The starting design was an 87-residue, three-helix minibinder against Lsr2 from Williamsia muralis. All structures were predicted, and each effect came from comparing computed interfaces, without any measurement.

Target sequence: MAKKTVVEFIDDLDGKPIEIDDLNTIEWSWRGVDYVLDTSTPNLEKIEEGKVPFTTVLSKSTRVSGRRRSASGARRATGASGDAGERAAIRAWARDQGYDVGDRGRISSEIVAAYYGQSGAR

Starting design: SLEELLELKDKLREMLRQFRKIRRRRRSATVEEFQREYIDFMFYVQEVLEEFEEDEDEDYEEKIMEAHLLYSLVRRAFRRLLAELQQ

The two are predicted to dock like this:
């Protein structure tokens, strides 16, 4: 076992290396186009506070979407970006995980918490 | 309207500030209370954003895109903080 793989994370905003504990991967989307930005915690806080012009955030974000859409994923109504769409996504995920969820009615807080915890601390 | 969009962006940033305070132990929160506040807030955000997606005003497009970015940041912050509160 003489080989060692070293992964180095580069901040998309300023080009500097980021330690893994300080790495934030930001996923966002607009009109079906997905973007990813990798940046440090201090730089993320600057974005949150409005200290980085949005045009800079957009230009430094990597466009990653659309081309990887499966047919099943693409059939979701695009107009379901509101609360109804999010609740439908939670129900679909919950059924896939084995939770007993109906097609309507309230979603239990345990299921909501599980859904939002599924991707971990990214 | 532009006023609604600017107010939305301000509220999104305020929510992010509250998450930072909780993460830094400057504000306490219970899991149940935290989820309730988040769900109510996200319902409001989605209603406002849906109105602007229908208007298609080029002068507002960058501001709407920024609001979507901030929305994604709020969702991310919520998920991370929820995971911490449940430990």
């Amino acid at each position: 076992m003489a080989k060692k793989t070293v992964v180095e994370f580069i901040d998309d905003l300023d080009g500097k290396p980021i330690e893994i504990d300080d790495l934030n991967t930001i996923e966002w989307s607009w009109r079906g186009v997905d973007y990813v930005l990798d940046t440090s915690t201090p730089n993320l806080e600057k974005i949150e506070e409005g200290k980085v012009p949005f045009t800079t955030v957009l230009s430094k974000s990597t466009r990653v979407s659309g081309r990887r859409r499966s047919a099943s994923g693409a059939r979701r109504a695009t107009g379901a970006s509101g609360d109804a769409g999010e609740r439908a996504a939670i129900r679909a995920w919950a059924r896939d995980q084995g939770y007993d969820v109906g097609d309507r009615g309230r979603i239990s807080s345990e299921i909501v918490a599980a859904y939002y915890g599924q991707s971990g601390a990214r | 309207s532009l006023e609604e969009l600017l107010e939305l962006k301000d509220k999104l940033r305020e929510m992010l500030r509250q998450f930072r305070k909780i993460r830094r132990r400057r504000r306490s929160a219970t899991v149940e209370e935290f989820q309730r506040e988040y769900i109510d807030f996200m319902f409001y955000v989605q209603e406002v954003l849906e109105e602007f997606e229908e208007d298609e005003d080029e002068d507002y497009e960058e501001k709407i895109m920024e609001a979507h970015l901030l929305y994604s940041l709020v969702r991310r912050a919520f998920r991370r903080l929820l995971a911490e509160l449940q430990q």

Binder helix 3 lay along the target's Ile26, Trp28, Trp30 and Phe54. Helix 1 faced the target's acidic Glu45, Glu48 and Glu49, and helix 2 touched target Val112 and Tyr116. Below, residues are the binder's unless assigned to the target.

## Design 1

The predicted consequence of p.Arg23Asn/p.Arg24Asn/p.Met65Leu/p.Arg76Trp was greatly weakened binding. No reliable pose emerged. Previously, Arg24 had paired with target Glu45 and Arg76 had hydrogen-bonded to target Asn24 and Thr25, so losing these polar links may have contributed.

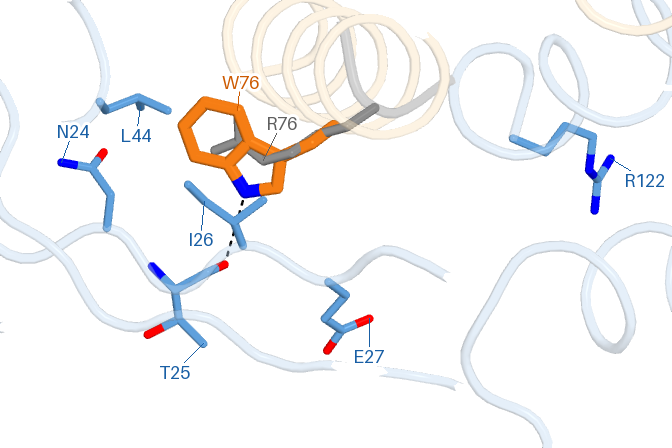
Position 76 (p.Arg76Trp) near target Asn24, Thr25 and Ile26, with the old side chain gray, the new orange and target residues blue. Dashes in these pictures mark polar contacts in a single prediction; a bond that most other predictions lack is treated as absent in the text.

## Design 2

In mutant p.Gln46Lys/p.Leu73Met/p.Arg76Trp/p.Phe78Leu, modelled binding fell sharply. On helix 3, Trp76 lacked arginine's hydrogen bond to target Asn24, Met73 left target Ile26, and Leu78 lost phenylalanine's contact with target Tyr116.

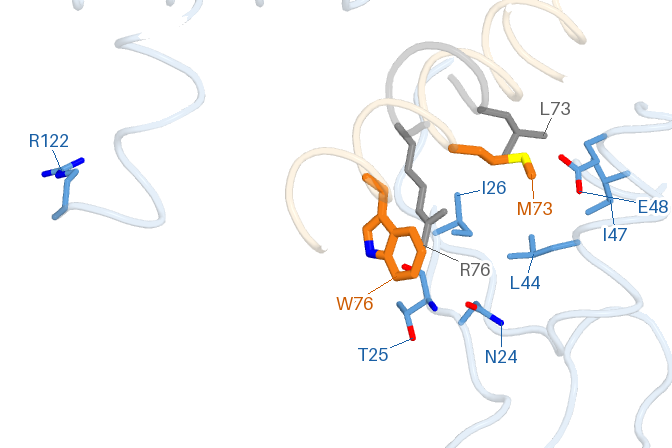
Mutations p.Arg76Trp/p.Leu73Met near target Asn24, Ile26 and Leu44.

## Design 3

Next came p.Arg13Gln/p.Tyr38Arg/p.Glu50Ala/p.Glu56Asp, a predicted looser binder than the incumbent, still the starting design. Gln13 lost arginine's hydrogen bond to the target's Glu48 backbone, and Arg38 only grazed target Tyr116, where tyrosine had packed.

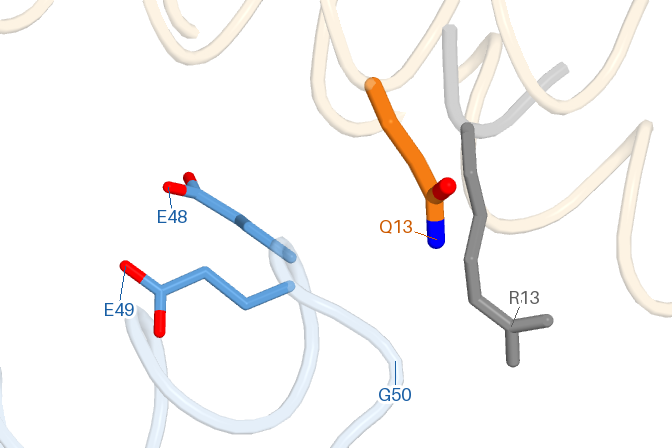
Mutation p.Arg13Gln near target Glu48 and Glu49.

## Design 4

The consequence of p.Leu8Val/p.Tyr38Thr/p.Lys63Leu/p.Leu73Ile was weaker predicted binding. The smaller Thr38 no longer reached target Tyr116, and Ile73 traded target Ile26 for Glu48, probably a poorer partner for a hydrocarbon side chain.

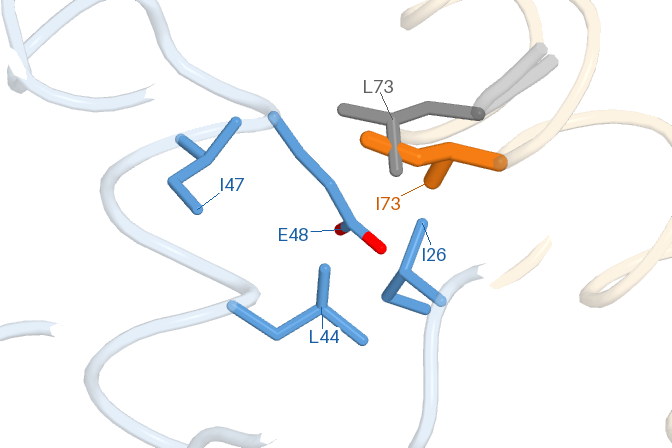
Mutation p.Leu73Ile near target Ile26, Leu44 and Glu48.

## Design 5

Mutant p.Leu16Glu/p.Arg20Glu/p.Glu61Gln/p.Ser72Ala had much diminished computed binding. Glu16 brought negative charge beside target Glu48, and Glu20 forfeited arginine's salt bridges to target Glu48 and Glu49, suggesting repulsion along helix 1. Ala72 still touched target Trp28.

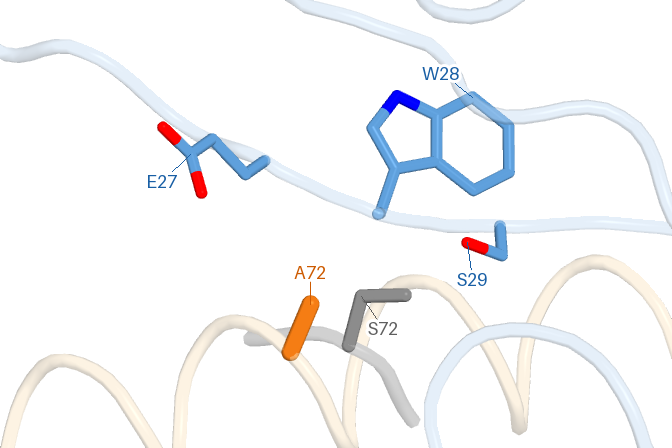
Mutation p.Ser72Ala near target Trp28.

## Design 6

With p.Leu16Glu/p.Gln46Arg/p.Glu50Phe/p.Phe78Tyr, the binder was predicted to hold far more loosely than the incumbent. In a shifted pose, Arg46 gained a salt bridge to target Glu86, but Glu16 again crowded the like-charged target Glu48 and Tyr78 left target Tyr116.

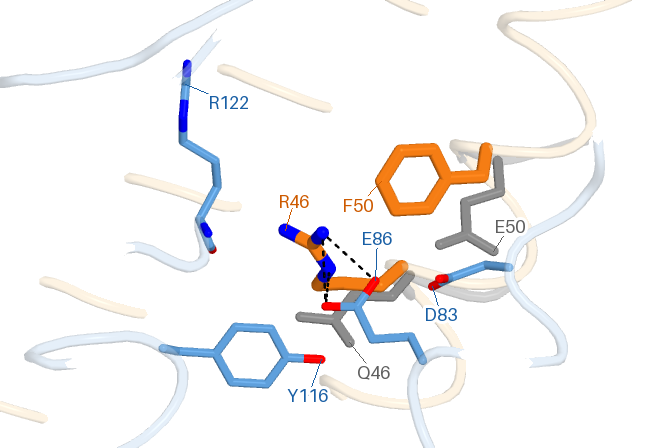
Mutations p.Gln46Arg/p.Glu50Phe near target Asp83 and Glu86, with the old binder overlaid on the new pose.

## Design 7

The modelled consequence of p.Arg20Lys/p.Arg24His/p.Ser72Tyr/p.Phe78Ile was much weaker binding. Lys20 bridged only target Glu49, and His24 lost arginine's pairing with target Glu45. Tyr72 added contacts along the target's strand, apparently without offsetting the losses.

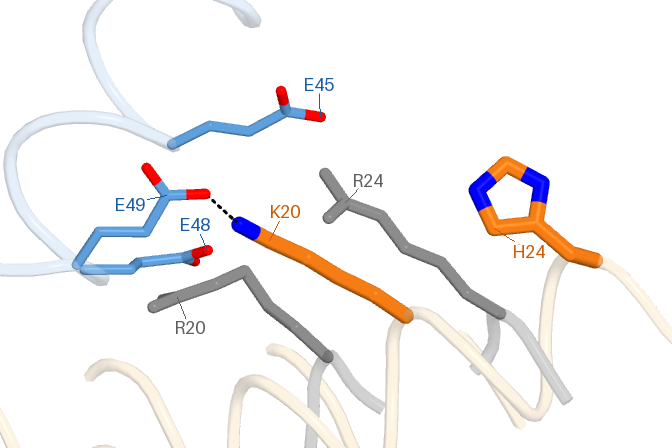
Mutations p.Arg20Lys/p.Arg24His near target Glu45, Glu48 and Glu49.

## Design 8

For mutant p.Phe43Leu/p.Ile64Val/p.Leu73Ala/p.Arg79His, expected binding dropped steeply, and the placement was uncertain. Ile64 had rested on target Trp30, and Leu73 on target Ile26 and Leu44, so shortening them may have removed useful hydrophobic packing.

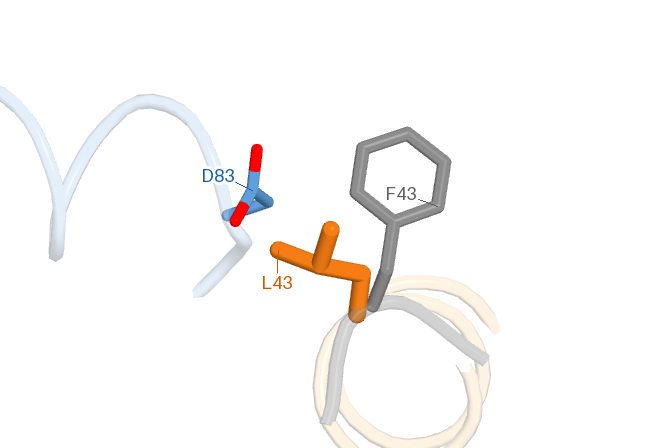
Mutation p.Phe43Leu near target Asp83, with the variant overlaid on the earlier pose.

## Design 9

Evaluating p.Arg13Tyr/p.Leu16Glu/p.Ile64Leu/p.Arg76Lys gave a far looser predicted binder than the incumbent. Tyr13 and Glu16 made helix 1 less positive opposite the target's glutamates. Lys76 kept the hydrogen bond to the target's Thr25 backbone but lost target Asn24 and Ile26.

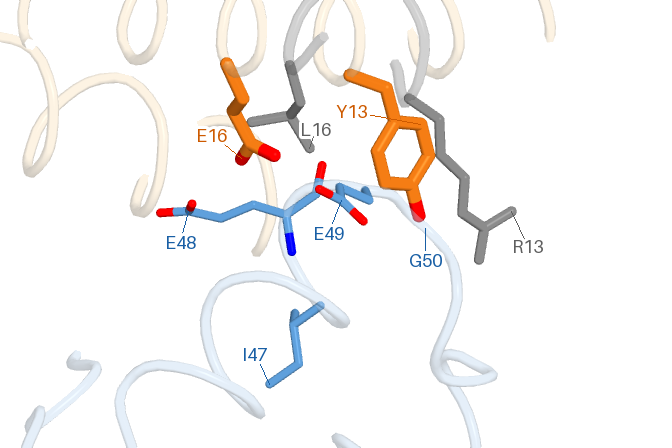
Mutations p.Arg13Tyr/p.Leu16Glu near target Glu48 and Glu49.

## Design 10

The consequence of p.Asp40Val/p.Gln46Arg/p.Phe52Tyr/p.Asp55Glu was strengthened predicted binding, making this the incumbent. The pose shifted. Val40 settled on target Val112 and Ala113, a nonpolar patch that plausibly suits it better than aspartate, which had made no steady contact. The backbones of Tyr52 and Glu55 hydrogen-bonded to target Arg31, Phe43 engaged the target, and Glu4 paired with target Arg106. No single mutation could be credited.

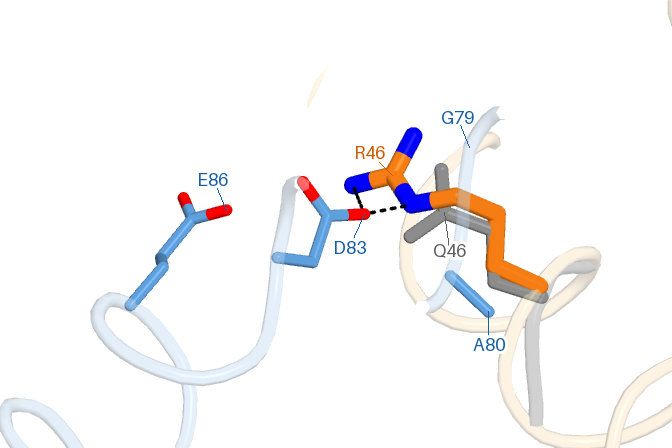
Mutation p.Gln46Arg near target Asp83 and Glu86, with the old binder overlaid on the new pose.

## Design 11

Mutant p.Arg20Met/p.Glu51Ala/p.Ser72Asn/p.Arg76Met showed greatly diminished modelled binding. Both methionines still packed but could not reproduce the arginines' salt bridges and hydrogen bonds. Ala51 also gave up helix 2's salt bridge to target Arg106.

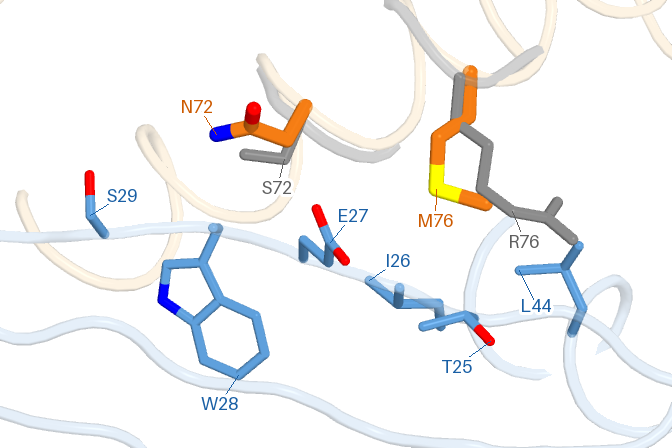
Mutations p.Arg76Met/p.Ser72Asn near target Ile26 and Trp28, with the old binder overlaid on the new pose.

## Design 12

The p.Leu16Arg/p.Val48Leu/p.Leu69Ile/p.Ser72Lys design was a much looser predicted binder than the incumbent, with no dependable pose. Leu69 had nestled among target Trp28, Phe54 and Val57, with Ser72 also against target Trp28. Altered branching and a long charged neighbour may have fitted poorly there.

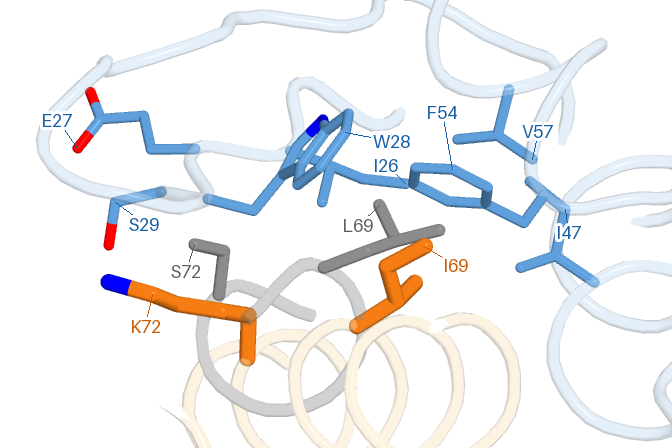
Mutations p.Leu69Ile/p.Ser72Lys near target Trp28, Phe54 and Val57.

## Design 13

The computed consequence of p.Glu4Phe/p.Arg13Asn/p.Arg36Val/p.Glu55Tyr was weakened binding. The pose moved, Phe4 could not pair with target Arg106, Asn13 merely brushed target Glu48, and Val36 left target Tyr116. Tyr55 retained its bond to target Arg31, made through the binder's backbone.

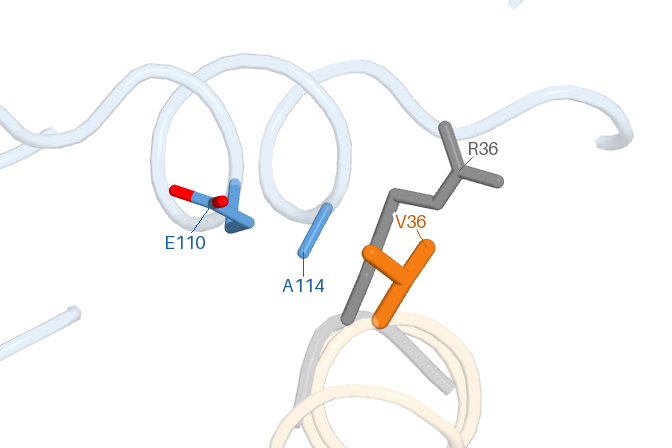
Mutation p.Arg36Val near target Glu110 and Ala114, with the old binder overlaid on the new pose.

## Design 14

In mutant p.Arg13Trp/p.Phe43Tyr/p.Tyr44Trp/p.Glu51Asp, predicted binding was roughly preserved, and the incumbent stayed. Tyr43 kept aromatic packing on target Arg87, Ile107 and Val112, adding a hydrogen bond to the target's Ile107 backbone. Asp51 still paired with target Arg106. Trp13 lost arginine's hydrogen bond and Arg20 its bridge to target Glu48, so neither link seemed indispensable.

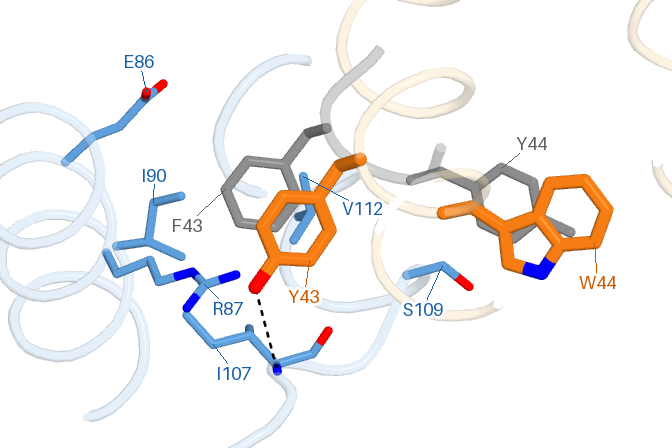
Mutations p.Phe43Tyr/p.Tyr44Trp near target Arg87, Ile107 and Val112.

## Design 15

With p.Glu50Asp/p.Glu55Met/p.Met65Arg/p.Glu66Arg, the binder was expected to be far looser than the incumbent. Arg65 put charge against target Trp30 and Phe54 and lost methionine's contact with target Leu58, probably a poor exchange on this hydrophobic surface. Asp50 bridged target Arg87 but approached the like-charged target Asp83.

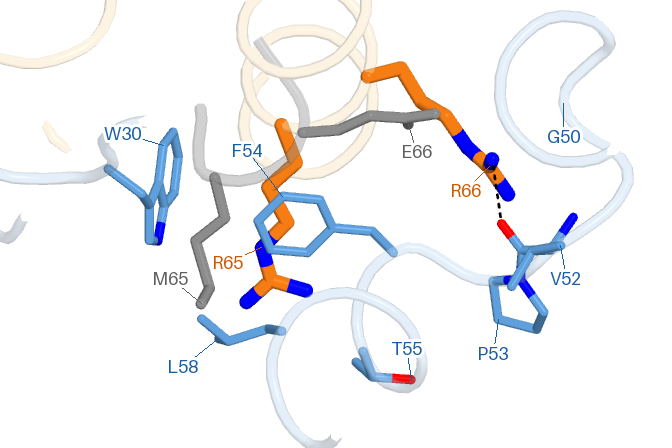
Mutations p.Met65Arg/p.Glu66Arg near target Trp30, Phe54 and Leu58.

## Design 16

The predicted consequence of p.Gln35Glu/p.Arg36Ile/p.Glu47Gln/p.Glu53Ala was stronger binding, and this became the incumbent. On helix 2, Gln47 gave up glutamate's salt bridge to target Arg87 but kept the hydrogen bond to the target's Ile107 backbone and now packed on that residue. Ala53 retained its backbone bond to target Arg31, while Ile36 touched less than arginine had. These contacts did not clearly explain the gain.

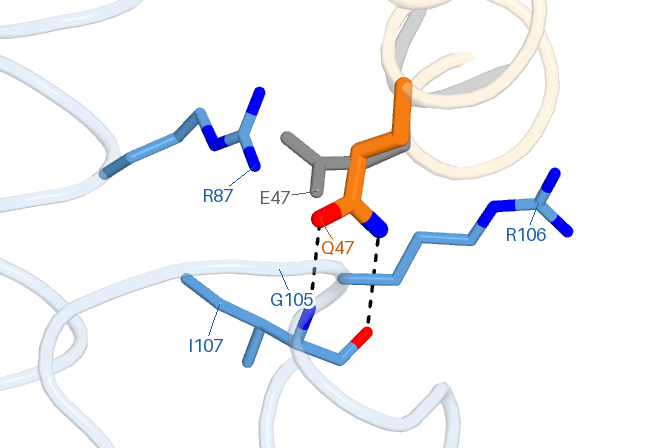
Mutation p.Glu47Gln near target Arg87, Arg106 and Ile107.

## Design 17

Mutant p.Arg13Lys/p.Leu16Asn/p.Glu61Asp/p.Glu66Leu had sharply diminished predicted binding. Lys13 lost arginine's hydrogen bonds to the target backbone, and polar Asn16 replaced leucine against target Glu48. Both Leu66 and the unchanged Leu69 came away from target Phe54.

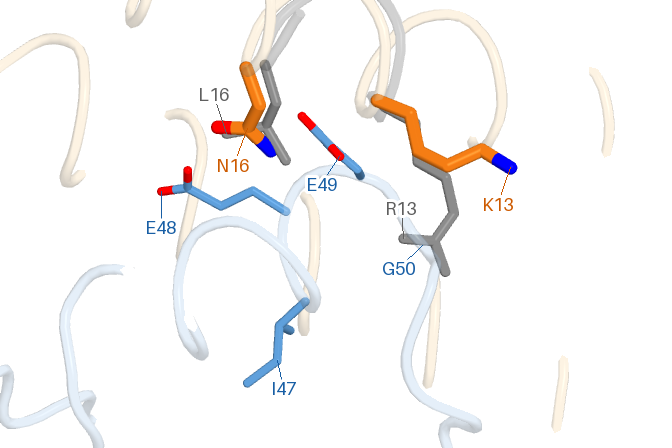
Mutations p.Arg13Lys/p.Leu16Asn near target Ile47, Glu48 and Glu49.

## Design 18

Evaluating p.Glu4Arg/p.Phe43Glu/p.Ala53Phe/p.Glu55Val gave a looser modelled binder than the incumbent. Glu43 lost all of phenylalanine's packing, including target Ile90, Ile107 and Val112, which presumably suit a ring better than a carboxylate. The charge reversal at position 4 removed the bridge to target Arg106.

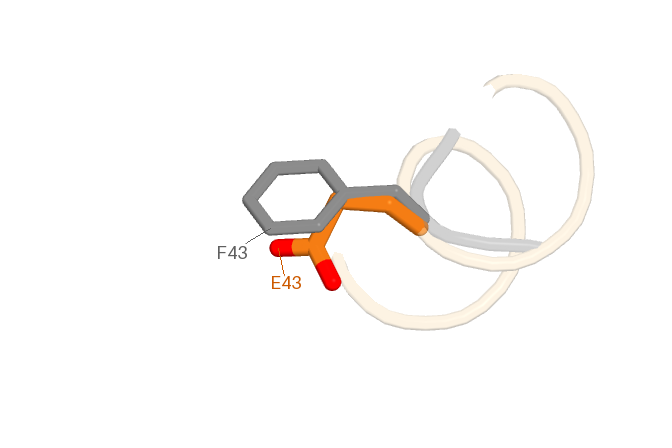
Mutation p.Phe43Glu, with the old binder overlaid on the new pose and no target residue close enough to draw.

## Design 19

The consequence of p.Glu4Val/p.Arg20Lys/p.Gln47Tyr/p.Glu66Val was weakened computed binding. In a shifted pose, Tyr47 lost glutamine's hold on target Arg106 and Ile107, perhaps through its bulk. Val4 could not bridge target Arg106, and Lys20 paired only with target Glu49.

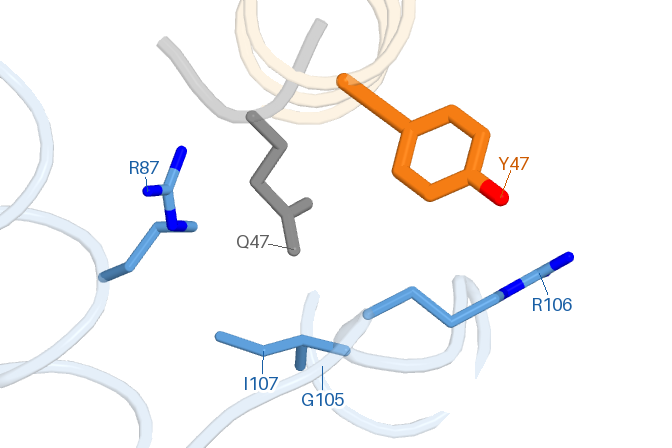
Mutation p.Gln47Tyr near target Arg106 and Ile107.

## What the target favors

Design 16 was the best overall, carrying its own mutations and those of design 10. Its interface was confidently modelled, with stronger predicted binding than the start.

Final design: SLEELLELKDKLREMLRQFRKIRRRRRSATVEEFEIEYIVFMFYVRQVLEEYAEEEDEDYEEKIMEAHLLYSLVRRAFRRLLAELQQ

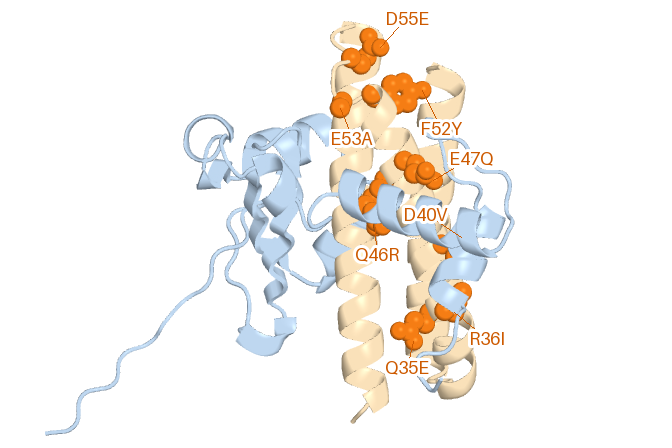
The final complex, with the target pale blue, the binder pale orange and side chains differing from the start as orange spheres.

Mutations always came in groups, so preferences at single positions remained inferences. On helix 3, the predictions favored hydrophobic Met65, Leu69 and Leu73 over the target's Trp28, Trp30, Phe54 and Ile26, with Ser72 alongside and Arg76 hydrogen-bonding to target Asn24 and Thr25. On helix 1, they favored Leu16 and Arg20 facing the target's glutamates, with arginine or possibly tryptophan at 13.

On helix 2, they favored nonpolar Val40 against target Val112 and Ala113, an aromatic ring at 43, and Gln47 bonding to the target's Ile107 backbone. Acidic residues at 4 and 51 suited target Arg106, and Arg46 paired with target Asp83 and Glu86. Positions 52, 53 and 55 held target Arg31 through their backbones.

The predictions argued against acids at 16 or 20, charged side chains at 43 or 65, and trading away the polar contacts of Arg76.